Designing a nanobody against a bacterial DNA-binding protein

A surface crowded with arginine and lysine, with a hydrophobic patch of methionine, leucine and isoleucine alongside, sets a binder two tasks: to find partners for long, flexible, positively charged side chains and to cover the nonpolar ones. This mostly helical site belongs to a DNA-binding protein from a Candidatus Fermentithermobacillaceae bacterium, and the binder is a nanobody.

Target sequence: MSYSPEKVHELSVLFDLYENMLAPRQKEVLDLKLHEDLSLMEISERLKISRQACEDALKRGERTLRKLEARIGLRKRISDEEDRASRLMERLSSMDSDNWREVRDMCLKILSPVLSGGDAEYGV

Starting nanobody: QVQLQESGGGLVQPGGSLRLSCAASGSISSFDSVGWYRQPPGKQREWVATILSSGSTVYADSVKGRFAISRDNAKNTVYLQMNDLKPEDTAVYYCNADTESSESWGQGTQVTVSS

The two are predicted to dock like this:
Amino acid sequence: MSYSPEKVHELSVLFDLYENMLAPRQKEVLDLKLHEDLSLMEISERLKISRQACEDALKRGERTLRKLEARIGLRKRISDEEDRASRLMERLSSMDSDNWREVRDMCLKILSPVLSGGDAEYGV
Amino acid sequence: QVQLQESGGGLVQPGGSLRLSCAASGSISSFDSVGWYRQPPGKQREWVATILSSGSTVYADSVKGRFAISRDNAKNTVYLQMNDLKPEDTAVYYCNADTESSESWGQGTQVTVSS
């Protein structure tokens, strides 16, 4: 019933990415749980459904969000892109007339997966 | 438990089209999701496409733009329209349905793309 702070954060990230793919009841219940921190009783009163229906919607919605990330990996792709951008910024910020060739080569290596991996395999 | 039966596989030339069907023994509207997977020769089974209970569809990058998943709730059937087929699409294609309590797989249908 109660979500840990880590679970709330994880599900909120996934929800922000995939919420429009959820069934309407799952979206409504998860939105209230994750963004308004309502209890099951408060959600059930707000939506005029049973507490069991709220719990079922939470469980199904969570399962769907995790399945979508396992298949699509959008959170992973965004995180990888942010990491790559950060590493490029770090290398470029340290560039000078003495090391520019080394920095260039490092940046090309950092970009290599982007240039070669446009069609990433989803092997699940 | 829902039983699934795939059909529509066959031999086709590169660039051709096939439409796969997955007929379910129970109401398809009760599924959280229905998906298509494929197992190429000598490789692990890989995800192809999914249709969610909301009606939303998602595709593996390798098939996006060429394949379309759809469903007909009245017929309890999910379809995979496969266009612009390539030799690398050769595989046994499986239908999978996921419910709250169980996961069901079909027996598979062979798709062979060969010149």

All structures and outcomes here are computed predictions, and none has been checked by experiment. Residues are numbered sequentially along each chain, not by an antibody scheme. Every mutation is in the nanobody, and each variant is compared with the parent, the best design up to that point.

1. Is it correct to say that the S30N, D32S, S56T variant is predicted to outperform the parent? Result: Incorrect; it is predicted to underperform by a wide margin. In the parent's CDR1, Asp32 forms salt bridges with target Arg60 and Arg63, while Ser30 grazes Arg60. In CDR2, Ser56 rests against target Met21. The variant has no reliable pose, so its contacts are unknown. Serine cannot replace the charge of Asp32, but any of the three mutations could be responsible.

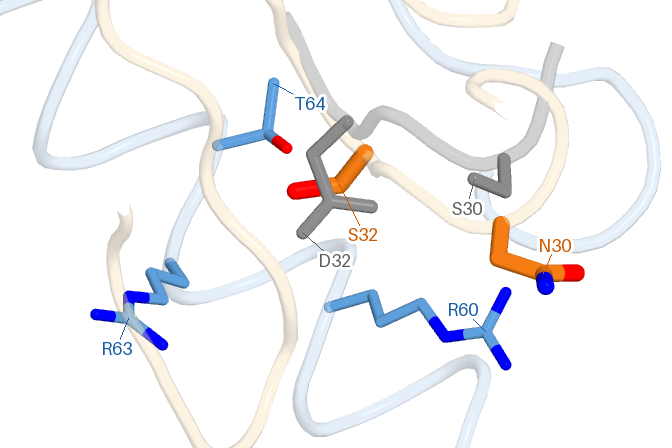
D32S and S30N near target Arg60, Arg63 and Thr64, with old side chains gray, new ones orange and target residues blue. Throughout, dashed lines are the polar contacts of just the one model drawn; the description keeps to bonds found in a majority of the models.

2. Is the S33K, S53I, S54L variant expected to hold the target more tightly? Result: Seemingly not; its predicted grip loosens greatly. The parent's Ser33 hydrogen-bonds to target Lys67, Ser53 brushes Ala23, and Ser54 hydrogen-bonds to the Met21 backbone. The variant cannot be placed with confidence. Lysine at 33 may be repelled by Lys67, and leucine at 54 has no hydroxyl to offer, though these effects cannot be separated.

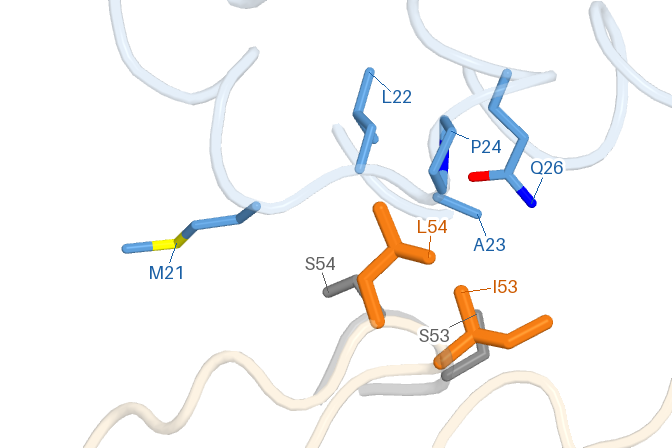
S54L and S53I, overlaid on the parent's pose, near target Met21, Leu22, Ala23, Pro24 and Gln26.

3. True or false: S54F strengthens predicted binding. Result: False; predicted binding gets weaker. This mutation acts alone, replacing the small CDR2 serine that bonds to the backbone of target Met21, and no dependable pose emerges. Phenylalanine cannot make that hydrogen bond and needs much more room, so the position probably suits a small polar side chain.

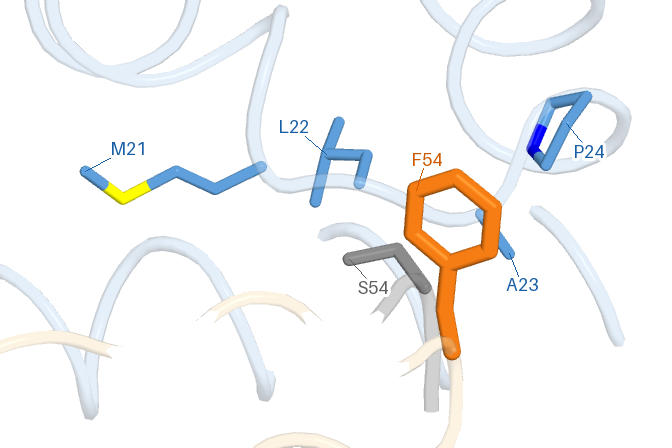
S54F beside target Met21, Leu22, Ala23 and Pro24.

4. What verdict would you give L52I, S54V and D98R together? Result: Strongly unfavourable; predicted binding drops sharply. The parent's Leu52, in CDR2, packs against target Met21, Thr64 and Leu68, and Asp98, in CDR3, pairs with Lys67. How the variant would sit is uncertain. Arginine at 98 turns an attraction into a likely repulsion, valine removes the Ser54 hydroxyl, and isoleucine reshapes a hydrophobic contact. Each could contribute.

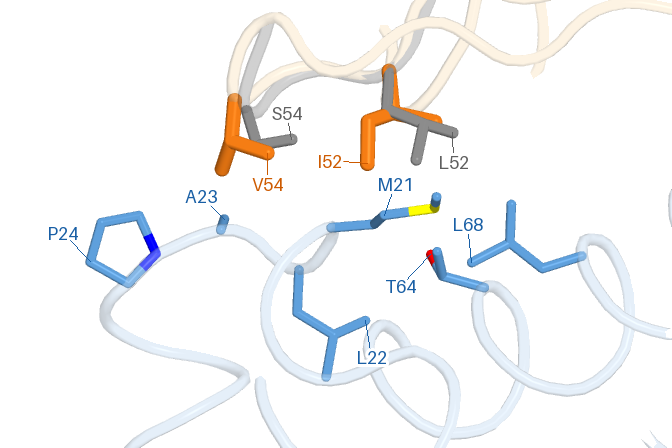
L52I and S54V, superimposed on the parent's pose, with target Met21 to Pro24, Thr64 and Leu68.

5. Rate S56K for predicted binding: helps, hurts, or neutral? Result: Neutral, so the parent stays. Lys56 lies against target Met21 as serine did, presumably using the hydrocarbon part of its side chain. It finds no salt bridge, and the binder's nearby Val58 loses its own contact with Met21.

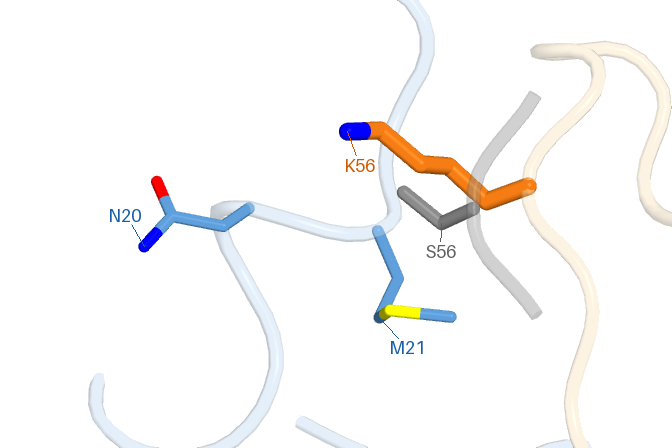
S56K next to target Asn20 and Met21.

6. Is it correct to say that S53N is predicted to bind better than the parent? Result: Incorrect; predicted performance is on par. Ser53 of CDR2 only skims target Ala23, and Asn53 only skims Arg60. Trading one marginal contact for another suggests that neither side chain contributes much.

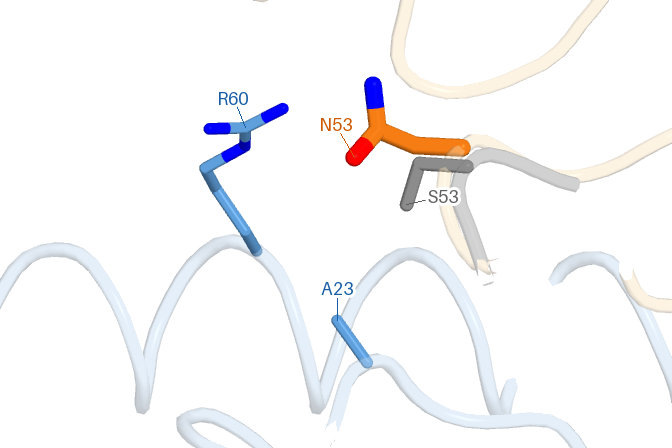
S53N with target Ala23 and Arg60.

7. Does the S33L, L52R, S54A variant grip the target more firmly in the model? Result: Seemingly not; its predicted grip loosens. The hydroxyls through which Ser33 and Ser54 reach target Lys67 and the Met21 backbone are both gone, and a charged arginine replaces the leucine that covered Met21 and Leu68. With no trustworthy pose, this mismatch of polar and nonpolar groups is only a plausible explanation.

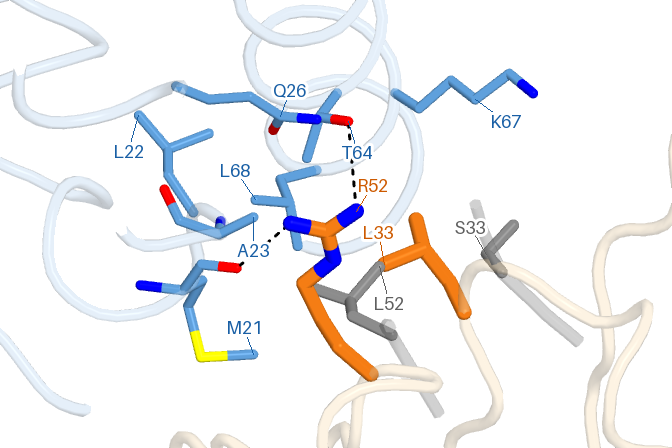
L52R and S33L among target Met21, Leu22, Ala23, Gln26, Thr64, Lys67 and Leu68.

8. True or false: L52P, S56A and D98E together improve predicted binding. Result: False; predicted binding gets much weaker. The parent uses Leu52 and Ser56 against target Met21 and Asp98 against Lys67, whereas the variant settles into no clear arrangement. Proline lacks leucine's reach and may distort CDR2. Glutamate keeps the charge but extends it further, and alanine drops a hydroxyl. None of these is tested alone.

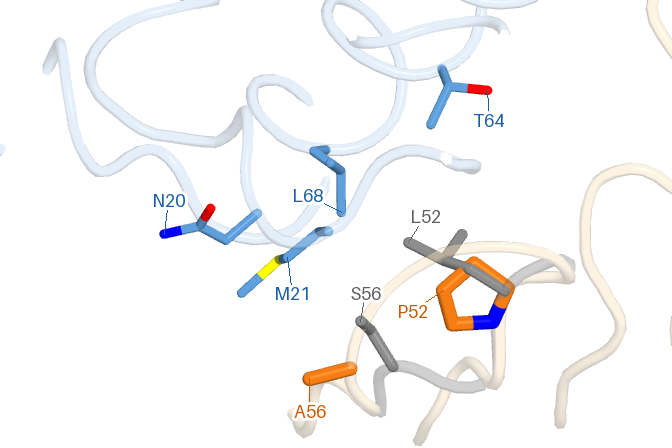
L52P and S56A, laid onto the parent's pose, near target Asn20, Met21, Thr64 and Leu68.

9. What verdict would you give S56R? Result: Unfavourable; predicted binding goes down. Ser56 packs against target Met21, but the arginine variant yields no convincing pose. Positive charge alone is an unlikely cause, because lysine is tolerated here. The broader guanidinium group may be harder to accommodate, although no contacts are available to show it.

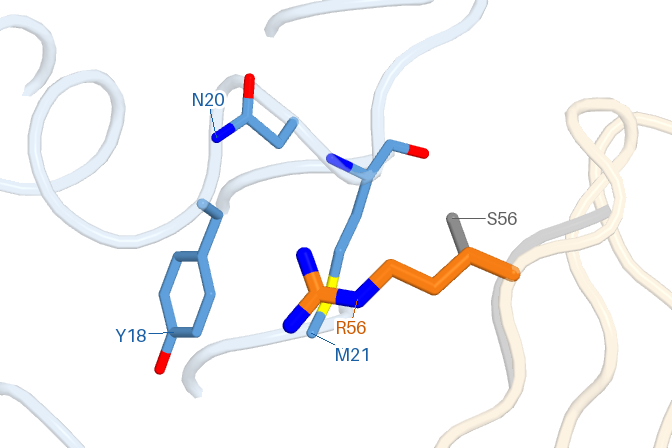
S56R, placed on the parent's pose, beside target Tyr18, Asn20 and Met21.

10. Rate S56D for predicted binding: helps, hurts, or neutral? Result: Neutral, and it is not kept. Asp56 only brushes target Asn20 and Met21, where serine packed against Met21. Elsewhere the binder's Asp32 gains a hydrogen bond to Gln26, Glu100 packs against Arg60, and Glu103 pairs with Lys67. Against this, Asp32 loses its salt bridge to Arg63, Leu52 leaves Thr64, and Val58 leaves Leu68. The gains and losses appear to cancel.

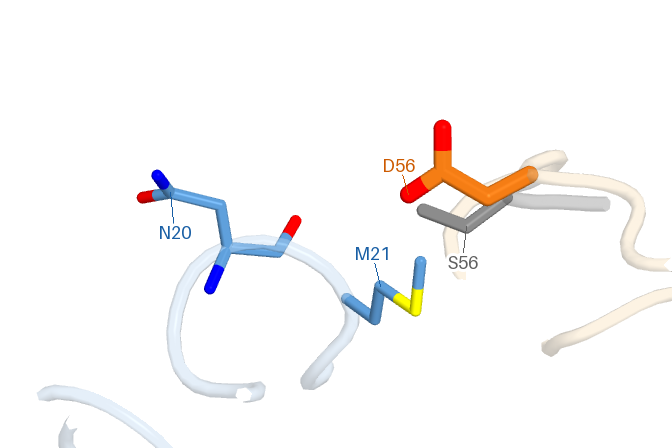
S56D alongside target Asn20 and Met21.

11. Is it correct to say that D32N is predicted to outperform the parent? Result: Correct, by a wide margin, and this variant becomes the parent. Asp32 formed salt bridges with target Arg60 and Arg63. Asn32 instead hydrogen-bonds to Gln26, Thr64 and the Arg60 backbone, and packs against Arg60. The binder also gains a backbone hydrogen bond from Ser30 to Arg60, packing of Asp98 against Arg63, and a salt bridge from Glu103 to Lys67. An amide can both donate and accept hydrogen bonds, which may seat CDR1 well enough here to outweigh the lost charge.

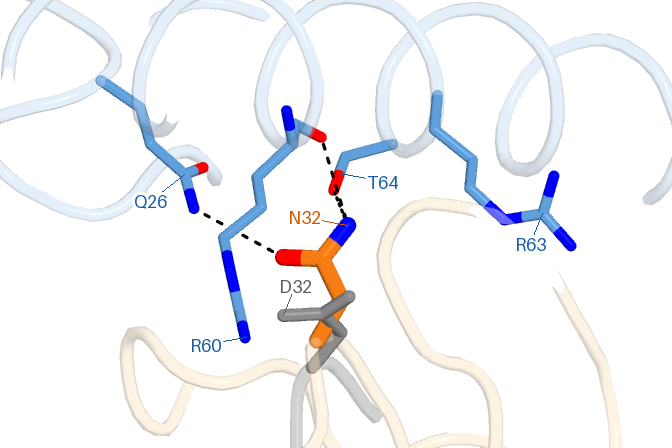
D32N among target Gln26, Arg60, Arg63 and Thr64.

12. Is S101I expected to hold the target more tightly? Result: Seemingly not; its predicted grip loosens greatly. Position 101 in CDR3 makes only glancing contact with target Arg63, whether it is serine or isoleucine, so the contacts do not explain the loss. A bulky, branched side chain might disturb the shape of the loop.

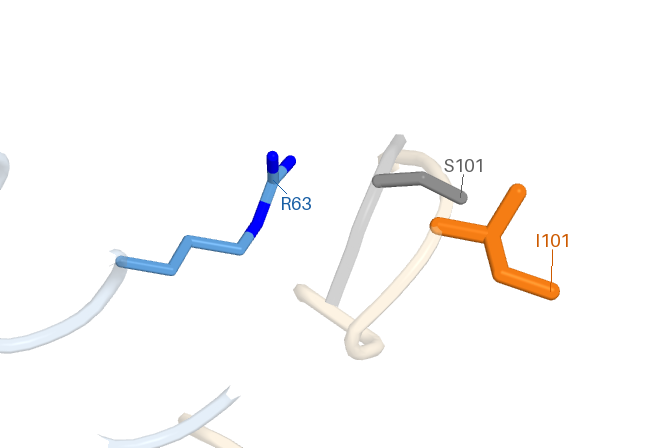
S101I near target Arg63.

13. True or false: S54T, E100S and S101K together strengthen predicted binding. Result: False; predicted binding gets far weaker, and the pose is unresolved. In the parent, Ser54 bonds to the target's Met21 backbone and packs against Ala23, Glu100 lies near the like-charged target Asp56, and Ser101 grazes Arg63. Removing Glu100 should ease a repulsion, but lysine brings positive charge toward Arg63 and threonine adds a methyl group at a close contact. Their separate effects are unknown.

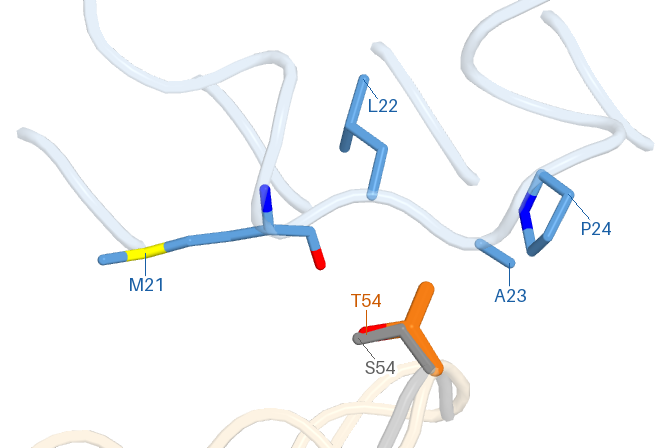
S54T, overlaid on the parent's pose, with target Met21, Leu22, Ala23 and Pro24.

14. What verdict would you give D98T, T99V and S101G together? Result: Strongly unfavourable; predicted binding falls a long way. In this parent, Asp98 forms salt bridges with both target Arg63 and Lys67, the Thr99 backbone bonds to Arg63, and Ser101 lies at the fringe. No credible pose is found for the variant. Losing the doubly paired aspartate is a likely cause, though the other two mutations could also alter CDR3.

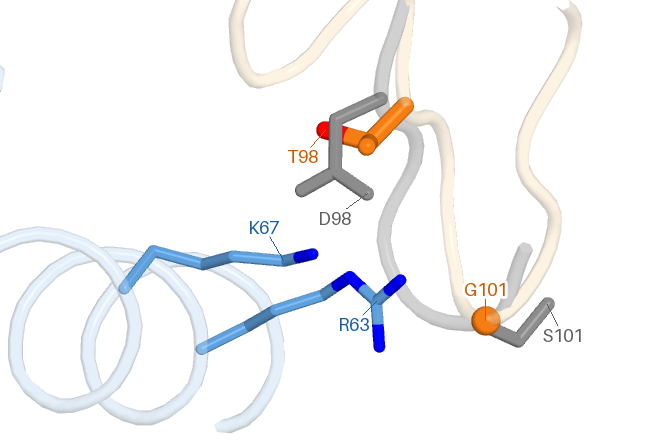
D98T and S101G, superimposed on the parent's pose, near target Arg63 and Lys67.

15. Rate T99D for predicted binding: helps, hurts, or neutral? Result: Neutral, so the parent is unchanged. Both threonine and aspartate at this CDR3 position hydrogen-bond to target Arg63 through the binder's backbone. That bond needs no particular side chain, and the added carboxylate finds no salt bridge.

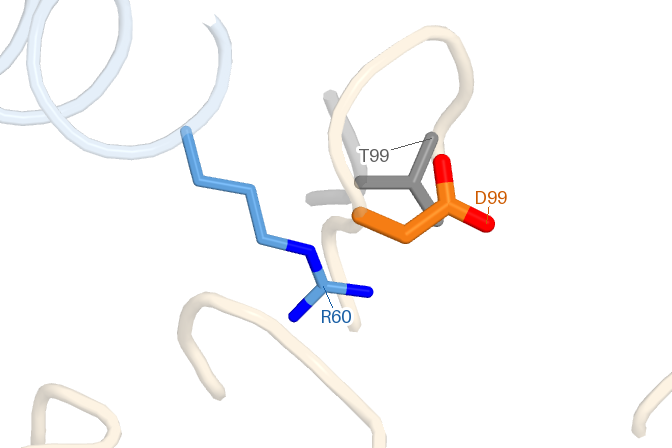
T99D with target Arg60.

16. Is it correct to say that the F31I, N32S, S56N variant is predicted to beat the parent? Result: Incorrect; it is predicted to underperform badly, with no well-defined pose. Serine is probably too short to reproduce the bonds from Asn32 to target Gln26, Thr64 and Arg60. Phe31 hardly touches Arg60 but might support CDR1, and the effect of asparagine on the contact between position 56 and Met21 is unknown.

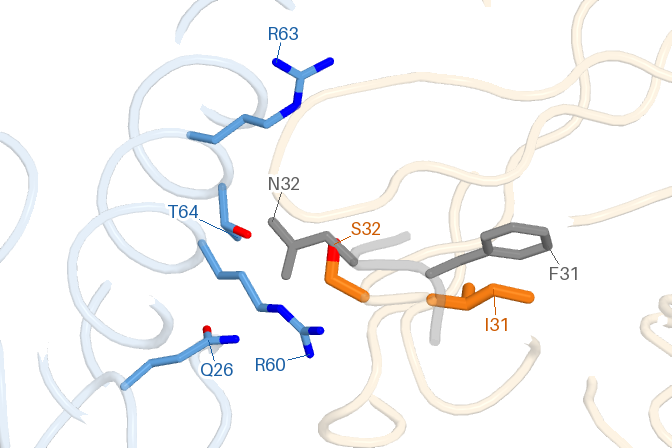
N32S and F31I near target Gln26, Arg60, Arg63 and Thr64.

17. Is the N32D, S56I, T99S variant expected to hold on more tightly? Result: Seemingly not; its predicted grip is far looser, and its placement is uncertain. It gives up the Asn32 amide that bonds to target Gln26, Thr64 and Arg60, puts a branched side chain beside Met21, and trims the residue whose backbone bonds to Arg63. N32D reverses the earlier gain, but it cannot be singled out among three mutations.

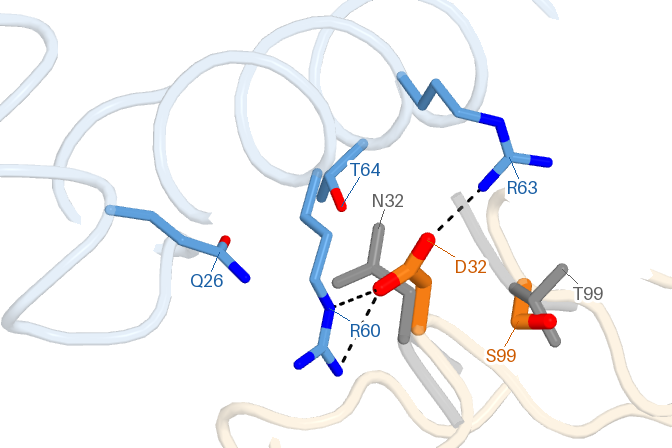
N32D and T99S with target Gln26, Arg60, Arg63 and Thr64.

18. True or false: N32D, T99D and E100G together strengthen predicted binding. Result: True; predicted binding improves, and all three are kept. Asp32 exchanges asparagine's hydrogen bonds for a salt bridge with target Arg60 and still packs against it. Asp99 loses the backbone bond to Arg63 and merely brushes Arg60. Gly100 lightly touches both arginines, and the charge near target Asp56 is gone. In the binder, Thr50 gains a hydrogen bond to Arg71, while Tyr37 stops packing on Arg71 and Leu52 on Thr64. Relief of repulsion or a more flexible CDR3 may explain the gain, but E100G is never tested alone.

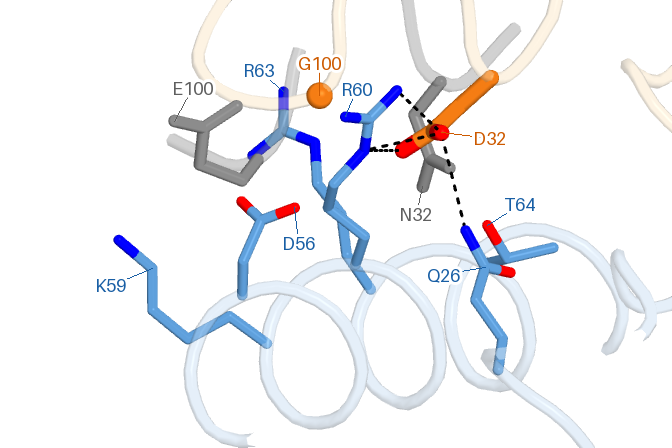
N32D and E100G among target Gln26, Asp56, Lys59, Arg60, Arg63 and Thr64.

Variant 18 is the best design overall. Because position 32 has returned to aspartate, it differs from the start only by T99D and E100G. It is predicted to bind far better than the starting nanobody, with moderate confidence in the modelled interface.

Final nanobody: QVQLQESGGGLVQPGGSLRLSCAASGSISSFDSVGWYRQPPGKQREWVATILSSGSTVYADSVKGRFAISRDNAKNTVYLQMNDLKPEDTAVYYCNADDGSSESWGQGTQVTVSS

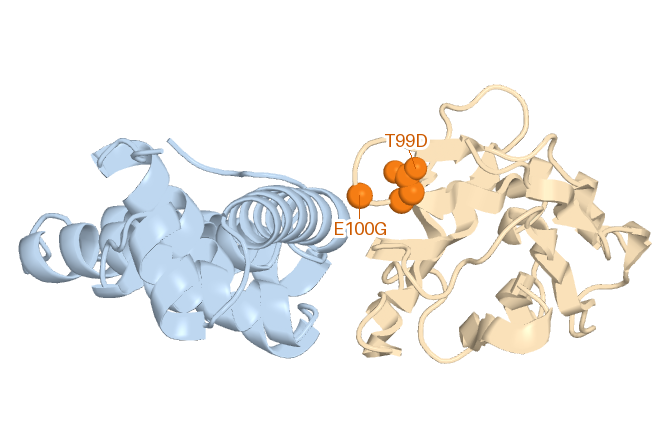
The final complex, with the target pale blue, the binder pale orange and side chains that differ from the start as orange spheres.

The predictions favor a binder that meets this target's positive charges with well-placed acids. Binder Asp32 pairs with Arg60, which also bonds to the Ser30 backbone. Asp98 pairs with Arg63 and Lys67, Glu103 with Lys67, and framework Asp61 with Arg77. Position 32 depends on its surroundings: asparagine is favored with the original CDR3, while aspartate serves alongside Asp99 and Gly100. Target Arg71 takes hydrogen bonds from Tyr37 and Thr50 and packs against Trp47.

On the hydrophobic patch of Met21, Leu68 and Ile72, the models favor nonpolar Leu52 and Val58, with a small hydroxyl at 54 to reach the Met21 backbone. Position 56 accepts serine, lysine or aspartate, and position 53 serine or asparagine. The clearest things to avoid are phenylalanine at 54, arginine at 56 and isoleucine at 101, each predicted to weaken binding on its own. Replacing Leu52 or Asp98, putting serine at 32, or keeping an acid at 100 near target Asp56 also looks unfavourable, though that evidence comes only from combined mutations.